# Redesigning a nanobody against a phage tail assembly protein

The target is a phage tail assembly protein from Acinetobacter baumannii.

Target sequence: MKLLNIENISVKSDRFIEIAGKKHELKIMSVGEFTQFVKDAREIAASRDPLRELEFAIKVVSSALPDVPVEEIEKLQLPQLQAIVAFVSGQDNDSEEADEAADKEGK

Starting nanobody, numbered sequentially: QVQLQESGGGLVQAGGSLRLSCAASGTISGIRATGWYRQAPGKEREFVATIPSDGGTYYADSVKGRFTISRDNAKNTVYLQMNSLKPEDTAVYYCAVLQYLTSVRFYWGQGTQVTVSS

In silico complex, binder last:
């Protein structure tokens, strides 16, 4: 019998958001959580309802950054929240980041 | 708890104007956005306009150029100026507030009737 014990595998997102000069690591979603996030994002976008988009953005950001106090999240403006949601979803031009990250590591 | 009171609805001829008001009271800290929705008979409620606390404004395509949302922070009141009204604008208009304190909450007004006659 071969056994893989996944509880000993440390998983870090290596994705960070800077708020007020401090870096916060994004919480990694499970596959199920990410699948639900994608479905919800599509429903919210299809609604064409910016208020529901703001509600969704606050929920996503607060969940993805559990170490950020509520008071700091409440100070974020709609465009900032939307940018974080795009970053969480991987829709912030991820195709170019791999090349830029390799360049930075070369330094 | 946020309480919302709409006013300014009524009967108007096509091409006319109305200004709706939404006065907020109760615990008004943490309001992140105020907006307007409308529901015509037999239709689903639809988004009309919103003004987030950062001062931007957003509109449904059907009302852009005709409706203007604005805010008076001293009165805790949000306005919807509706110009060039059309019969298809006939609906009950609802004010809505998104509040974020420890959790995010949506609050709704009772609605105000707008009727545009041809």
């Amino acid at each position: 019998m071969k056994l893989l014990n996944i509880e000993n595998i440390s998983v870090k997102s290596d994705r960070f958001i800077e708020i007020a000069g401090k870096k916060h690591e994004l919480k990694i979603m499970s596959v199920g959580e990410f699948t639900q996030f994608v479905k919800d994002a599509r429903e919210i976008a299809a609604s064409r309802d910016p208020l529901r988009e703001l509600e969704f953005a606050i929920k996503v950001v607060s969940s993805a950054l559990p170490d950020v106090p509520v008071e700091e999240i409440e100070k974020l403006q709609l465009p900032q929240l939307q940018a974080i949601v795009a970053f969480v979803s991987g829709q912030d031009n991820d195709s170019e980041e791999a090349d830029e990250a390799a360049d930075k590591e070369g330094k | 708890q946020v309480q919302l009171q709409e006013s300014g609805g009524g009967l108007v001829q096509a091409g006319g104007s109305l200004r709706l008001s939404c006065a907020a009271s109760g615990t008004i800290s943490g309001i992140r956005a105020t907006g307007w929705y409308r529901q015509a008979p037999g239709k689903e409620r639809e988004f009309v306009a919103t003004i987030p606390s950062d001062g931007g404004t957003y509109y449904a395509d059907s009302v852009k150029g005709r409706f203007t949302i604005s805010r008076d922070n001293a009165k805790n009141t949000v306005y919807l100026q509706m110009n060039s009204l059309k019969p298809e604008d006939t609906a009950v208009y609802y004010c809505a507030v998104l509040q974020y304190l420890t959790s995010v909450r949506f609050y709704w007004g009772q609605g105000t009737q707008v009727t545009v006659s041809s």

All structures and binding outcomes here are computed, and none has been measured.

## Step 1: R32F/T50N/D54S/F106S

Binder Arg32 hydrogen-bonds to the target backbone at Glu74 and Leu76. Binder Thr50 meets target Pro50 and Leu51, Asp54 meets target Gln77, and Phe106 covers target Leu51, Arg52 and Glu55. How do these swaps affect affinity?

Predicted affinity falls sharply, with no reliable pose, so the start remains the working design. Losing arginine's hydrogen bonds or the ring at 106 could be responsible.

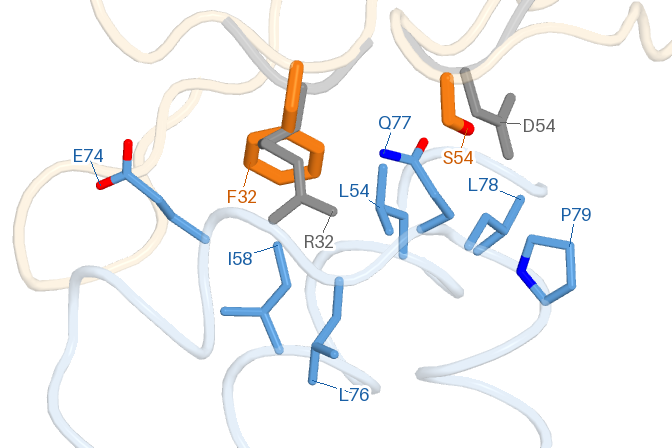
R32F and D54S overlaid on the earlier pose near target Glu74 and Gln77, with old side chains gray, new ones orange and target residues blue. Throughout, dashed lines are the polar contacts of just the one model drawn; the text counts only contacts that most of the models share.

## Step 2: D54Y/L98I/Y100F

Binder Asp54 touches target Gln77. In CDR3, Leu98 meets target Leu54 and Glu55, while Tyr100 spans target Ile58, Val70, Ile73 and Glu74. Would a colleague be justified in expecting weaker binding?

Yes, modelled binding is far weaker. No dependable placement emerges to show whether the bulky tyrosine or the subtler CDR3 swaps cause this.

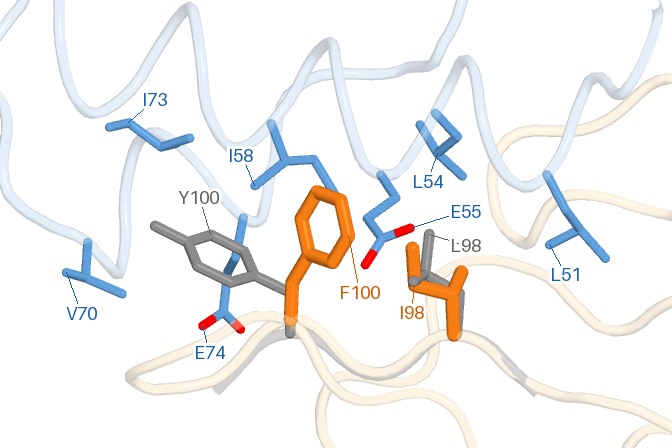
Y100F and L98I overlaid on the earlier pose near target Leu54, Ile58 and Ile73.

## Step 3: A33K/Y58S/L101Q

Binder Ala33 rests on target Leu51, Tyr58 rests on target Pro50, and Leu101 grazes target Val70 and Glu74. Is binding preserved, improved or reduced?

It is greatly reduced in the prediction. A long, charged lysine may suit the nonpolar Leu51 poorly, though the accompanying swaps could matter too.

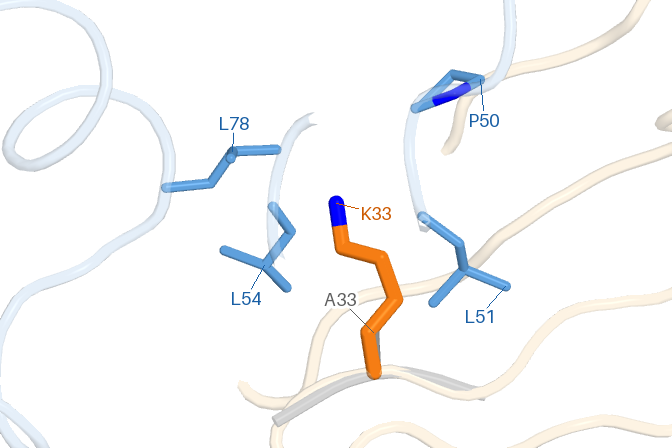
A33K overlaid on the earlier pose near target Leu51 and Leu54.

## Step 4: A96Y/Y100G/V104A

In CDR3, Ala96 brushes target Leu51, Tyr100 covers the patch around target Ile73, and Val104 meets target Glu55 and Lys59. What outcome is expected?

Binding is expected to be much diminished. Tyrosine may crowd position 96, or glycine may loosen the loop.

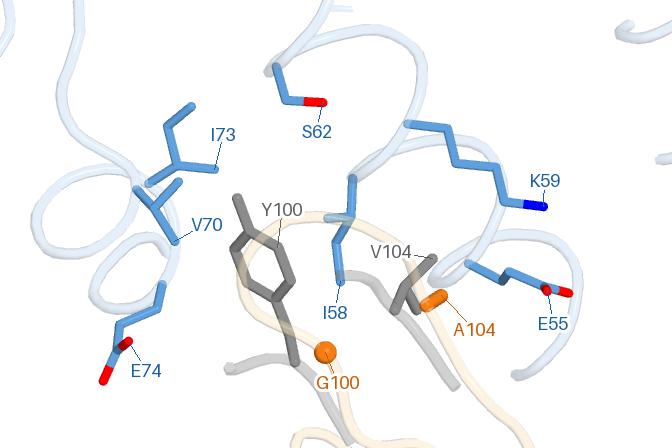
Y100G and V104A overlaid on the earlier pose near target Ile58, Lys59 and Ile73.

## Step 5: A96V/V104I/F106N

Binder Ala96 skims target Leu51, while binder Val104 and Phe106 lie along the target helix, sharing its Glu55. What is the predicted effect?

Negative, and strongly so. Small, polar asparagine probably cannot replace the ring's packing, but its effect is not isolated.

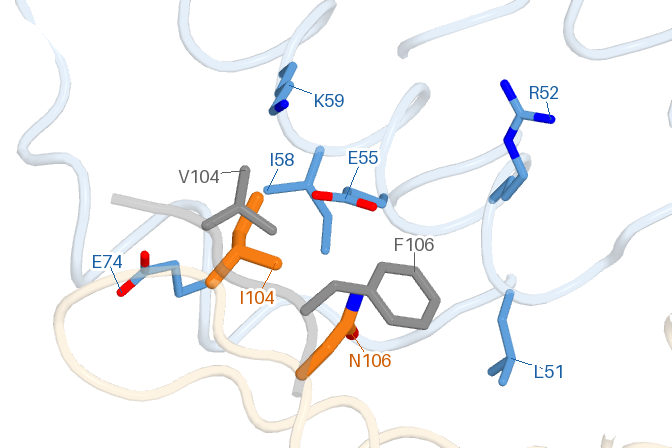
V104I and F106N beside target Leu51, Glu55 and Lys59.

## Step 6: T50S/P52E/Y100E/F106Y

Binder Thr50 and Phe106 both touch target Leu51, binder Tyr100 reaches target Glu74, and binder Pro52 has no lasting contact. Does the variant hold on as well as before?

No, its modelled hold is far weaker. The added glutamates might be repelled by target Glu55 and Glu74, though no trustworthy pose confirms this.

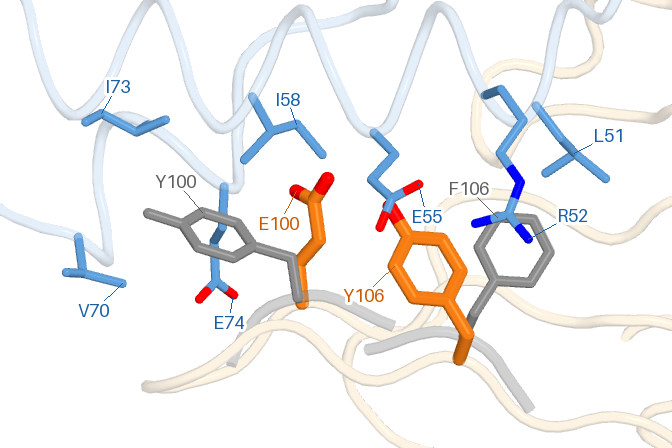
F106Y and Y100E overlaid on the earlier pose near target Glu55 and Glu74.

## Step 7: R32I/A33S/D54S/T102D

Binder Arg32 bonds to the target backbone, Ala33 meets target Leu51, Asp54 meets target Gln77, and Thr102 grazes target Val70. What happens to affinity?

Computed affinity drops steeply. As in step 1, position 32 loses its side-chain hydrogen bonds, one plausible cause among several.

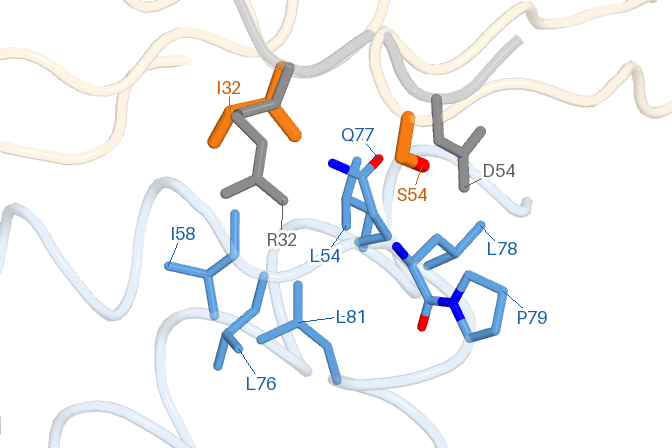
R32I and D54S overlaid on the earlier pose near target Leu76 and Gln77.

## Step 8: I28T/D54S/L101A/F106W

Binder Ile28 has no lasting contact, Asp54 touches target Gln77, Leu101 grazes target Val70 and Glu74, and Phe106 covers target Leu51, Arg52 and Glu55. A colleague expects poorer binding; does the prediction agree?

No, predicted binding is stronger, and all four swaps enter the working design. Trp106 keeps the packing and adds a hydrogen bond to target Glu55, which phenylalanine's ring cannot make. Ser54 gains a backbone hydrogen bond with target Gln77, and binder Arg32 bonds to the backbone of target Ile73. These bonds probably help, but no swap earns sole credit.

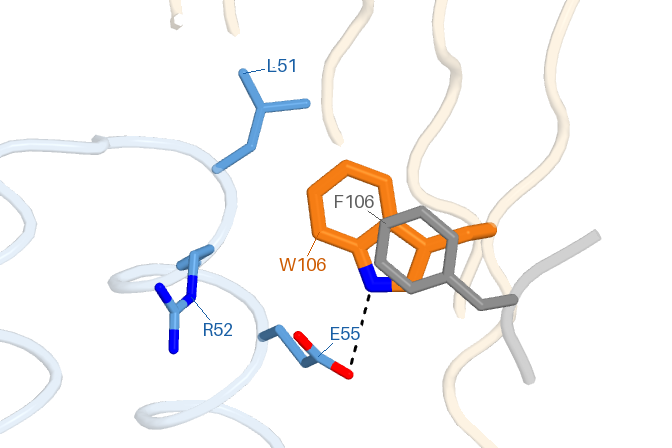
F106W beside target Leu51, Arg52 and Glu55.

## Step 9: T50R/S54H/Y58L/Y100S

Binder Thr50 and Tyr58 share target Pro50, Ser54 bonds with target Gln77, and Tyr100 covers the patch around target Ile73. Is binding preserved, improved or reduced?

Modelled binding is severely reduced, and the swaps are dropped. Arginine may be too large for threonine's place against target Pro50 and Leu51.

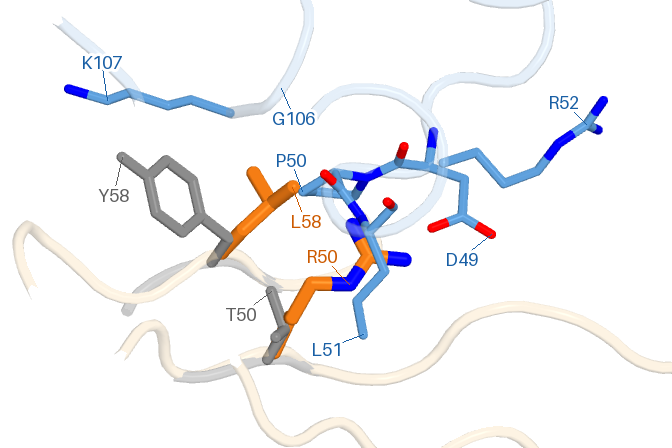
T50R and Y58L overlaid on the earlier pose near target Asp49, Pro50 and Leu51.

## Step 10: S54T/Y58I/L98Q

Binder Ser54 meets target Gln77, Tyr58 meets target Pro50, and Leu98 nestles against target Leu51, Leu54 and Glu55. What should we expect?

Much poorer binding is predicted. Glutamine brings a polar group among leucines, and isoleucine lacks a ring to lay against proline; either could hurt.

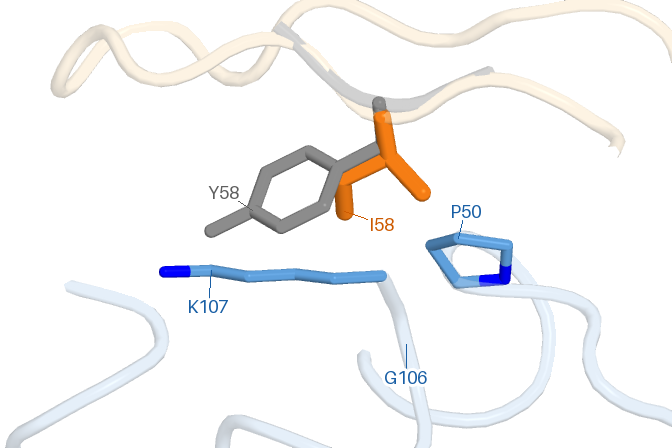
Y58I overlaid on the earlier pose near target Pro50.

## Step 11: V104L

Binder Val104, in CDR3, lies against Glu55, Ile58 and Lys59 on a target helix. What is leucine's predicted effect?

Positive, and it joins the working design. Leu104 packs against target Ile58 and Lys59. Elsewhere, binder Tyr58 gains target Leu78, while Tyr100 loses target Glu74. Leucine's longer reach probably fits the helix better and shifts the binder's seating.

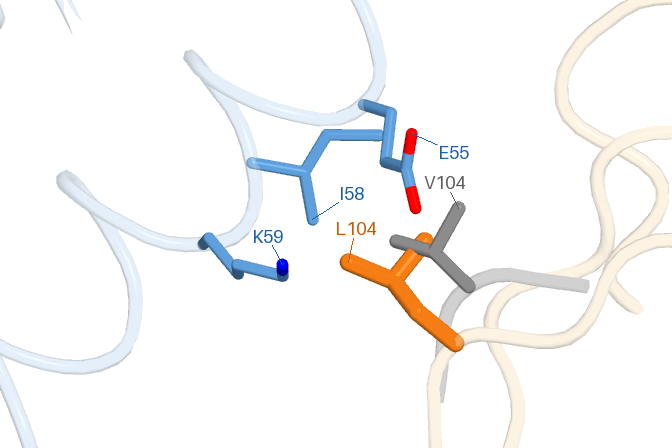
V104L beside target Glu55, Ile58 and Lys59.

## Step 12: A33G/G35K/S54T/Y58F

Binder Ala33 touches target Leu51, which binder Gly35 just brushes. Binder Ser54 bonds with target Gln77, and Tyr58 bridges target Pro50 and Leu78. Does the variant hold on equally well?

No, its predicted grip is far weaker. Lysine may not fit where glycine sat, although no reliable structure separates the four swaps.

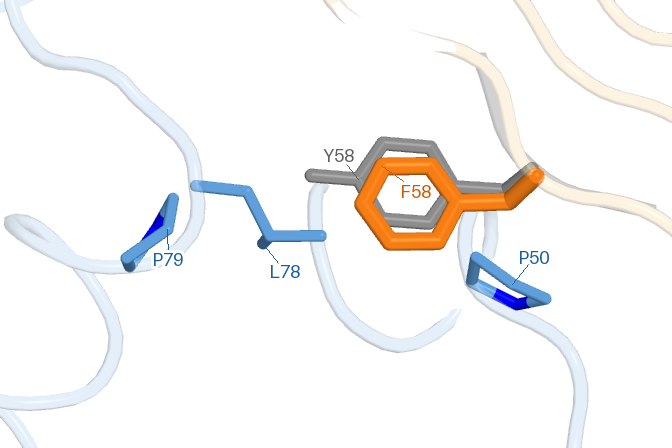
Y58F overlaid on the earlier pose near target Pro50, Leu78 and Pro79.

## Step 13: Q99R/Y100S/R105K

Binder Tyr100 lies against target Ile58, Val70 and Ile73, while binder Gln99 and Arg105 make no lasting contact. How does affinity respond?

Predicted affinity increases, and all three swaps are kept. Ser100 hydrogen-bonds to target Glu74, and binder Pro52 gains target Leu54. Binder Arg32, Tyr37 and Leu98 lose packing against target Ile58, Leu51 and Leu54, respectively. The ring at 100 is dispensable here, perhaps because the new bond compensates, though the other swaps may help indirectly.

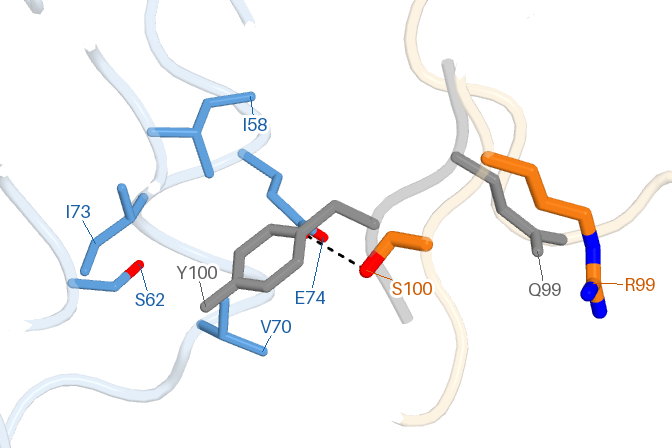
Y100S and Q99R with target Ile58, Val70, Ile73 and Glu74.

## Step 14: G35L/S54Q/Y58I/S100R

Binder Gly35 skims target Leu51, and Ser54 now touches target Lys75 and bonds to the backbone of target Leu76. Binder Tyr58 spans target Pro50 and Leu78, and Ser100 bonds to target Glu74. Is a colleague's forecast of weaker binding borne out?

Yes, computed binding is far weaker, so the working design stands. Enlarging three small residues may crowd the interface, and losing the ring at 58 may add to the cost.

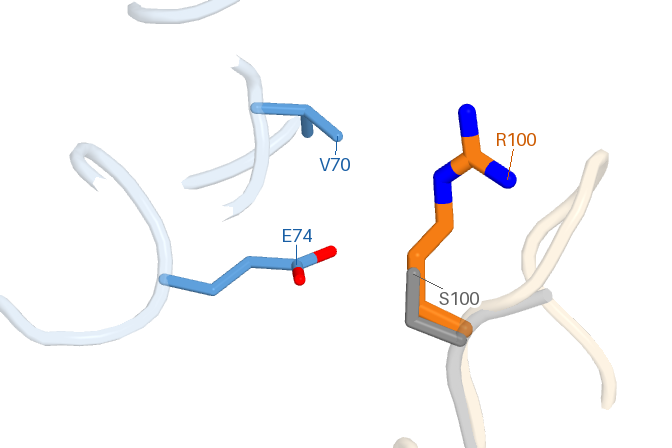
S100R overlaid on the earlier pose near target Val70 and Glu74.

## Step 15: W106H

Binder Trp106 covers target Leu51, Arg52 and Glu55, hydrogen-bonding to the last. Does histidine preserve, improve or reduce binding?

It sharply reduces predicted binding, leaving no convincing pose. Histidine can also donate a hydrogen bond, so this lone swap suggests that a broad hydrophobic ring matters here.

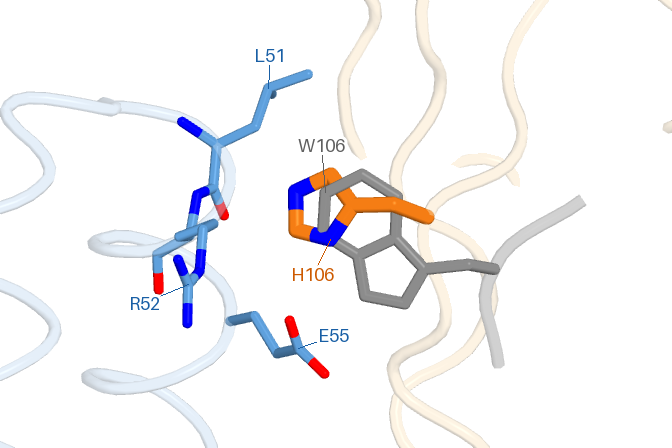
W106H beside target Leu51, Arg52 and Glu55.

## Step 16: A33F/Y58D/L104F

Binder Ala33 meets target Leu51, Tyr58 meets target Pro50 and Leu78, and Leu104 now meets target Glu55, Ile58 and Lys59. What is the likely outcome?

Binding is expected to be far poorer. The phenylalanines may be too bulky, and aspartate puts a charge against nonpolar residues.

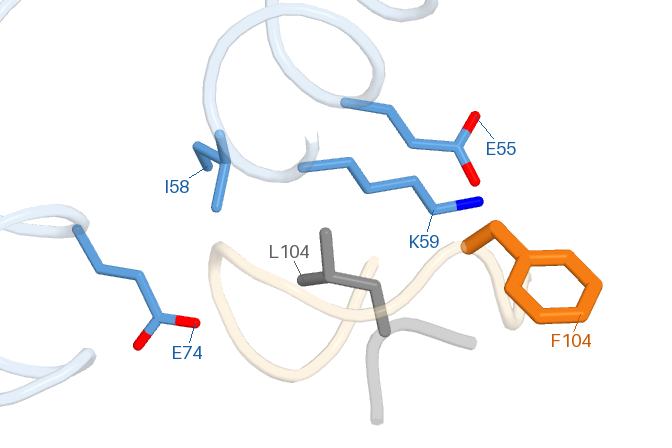
L104F overlaid on the earlier pose near target Glu55, Ile58 and Lys59.

## What the predictions favor

The best design comes from step 13 and carries I28T/D54S/Q99R/Y100S/L101A/V104L/R105K/F106W. Its interface is confidently modelled, and it is predicted to bind far better than the start.

Final sequence: QVQLQESGGGLVQAGGSLRLSCAASGTTSGIRATGWYRQAPGKEREFVATIPSSGGTYYADSVKGRFTISRDNAKNTVYLQMNSLKPEDTAVYYCAVLRSATSLKWYWGQGTQVTVSS

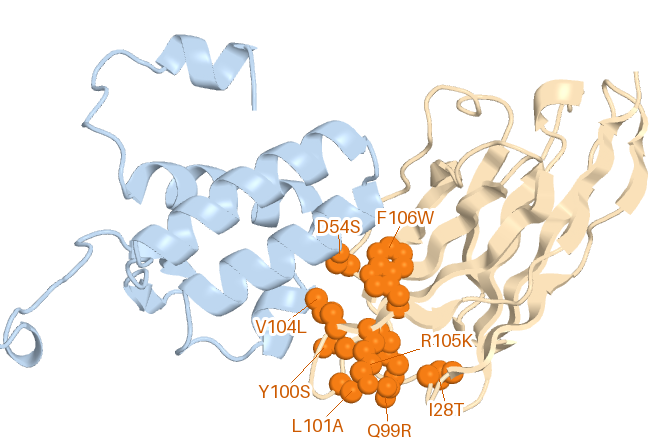
The final complex, with the target pale blue, the binder pale orange and changed side chains as orange spheres.

Along the target helix from Pro50 to Lys59, the predictions favor hydrophobic binder residues: leucines at 98 and 104, a small alanine at 33, and tryptophan at 106, which also bonds to target Glu55. Binder Tyr37, Phe47, Thr50 and Tyr58 surround target Asp49 to Leu51.

Around target Glu74 to Leu76, they favor polar partners: binder Arg32 for a salt bridge with Glu74, and serines at 54 and 100 for hydrogen bonds.

The clearest thing to avoid is a smaller, polar residue at 106. Replacing binder Arg32, Thr50, Tyr58 or Leu98, or enlarging positions 33, 35 or 96, is also disfavored, though those swaps appear only in combination and their individual costs remain uncertain.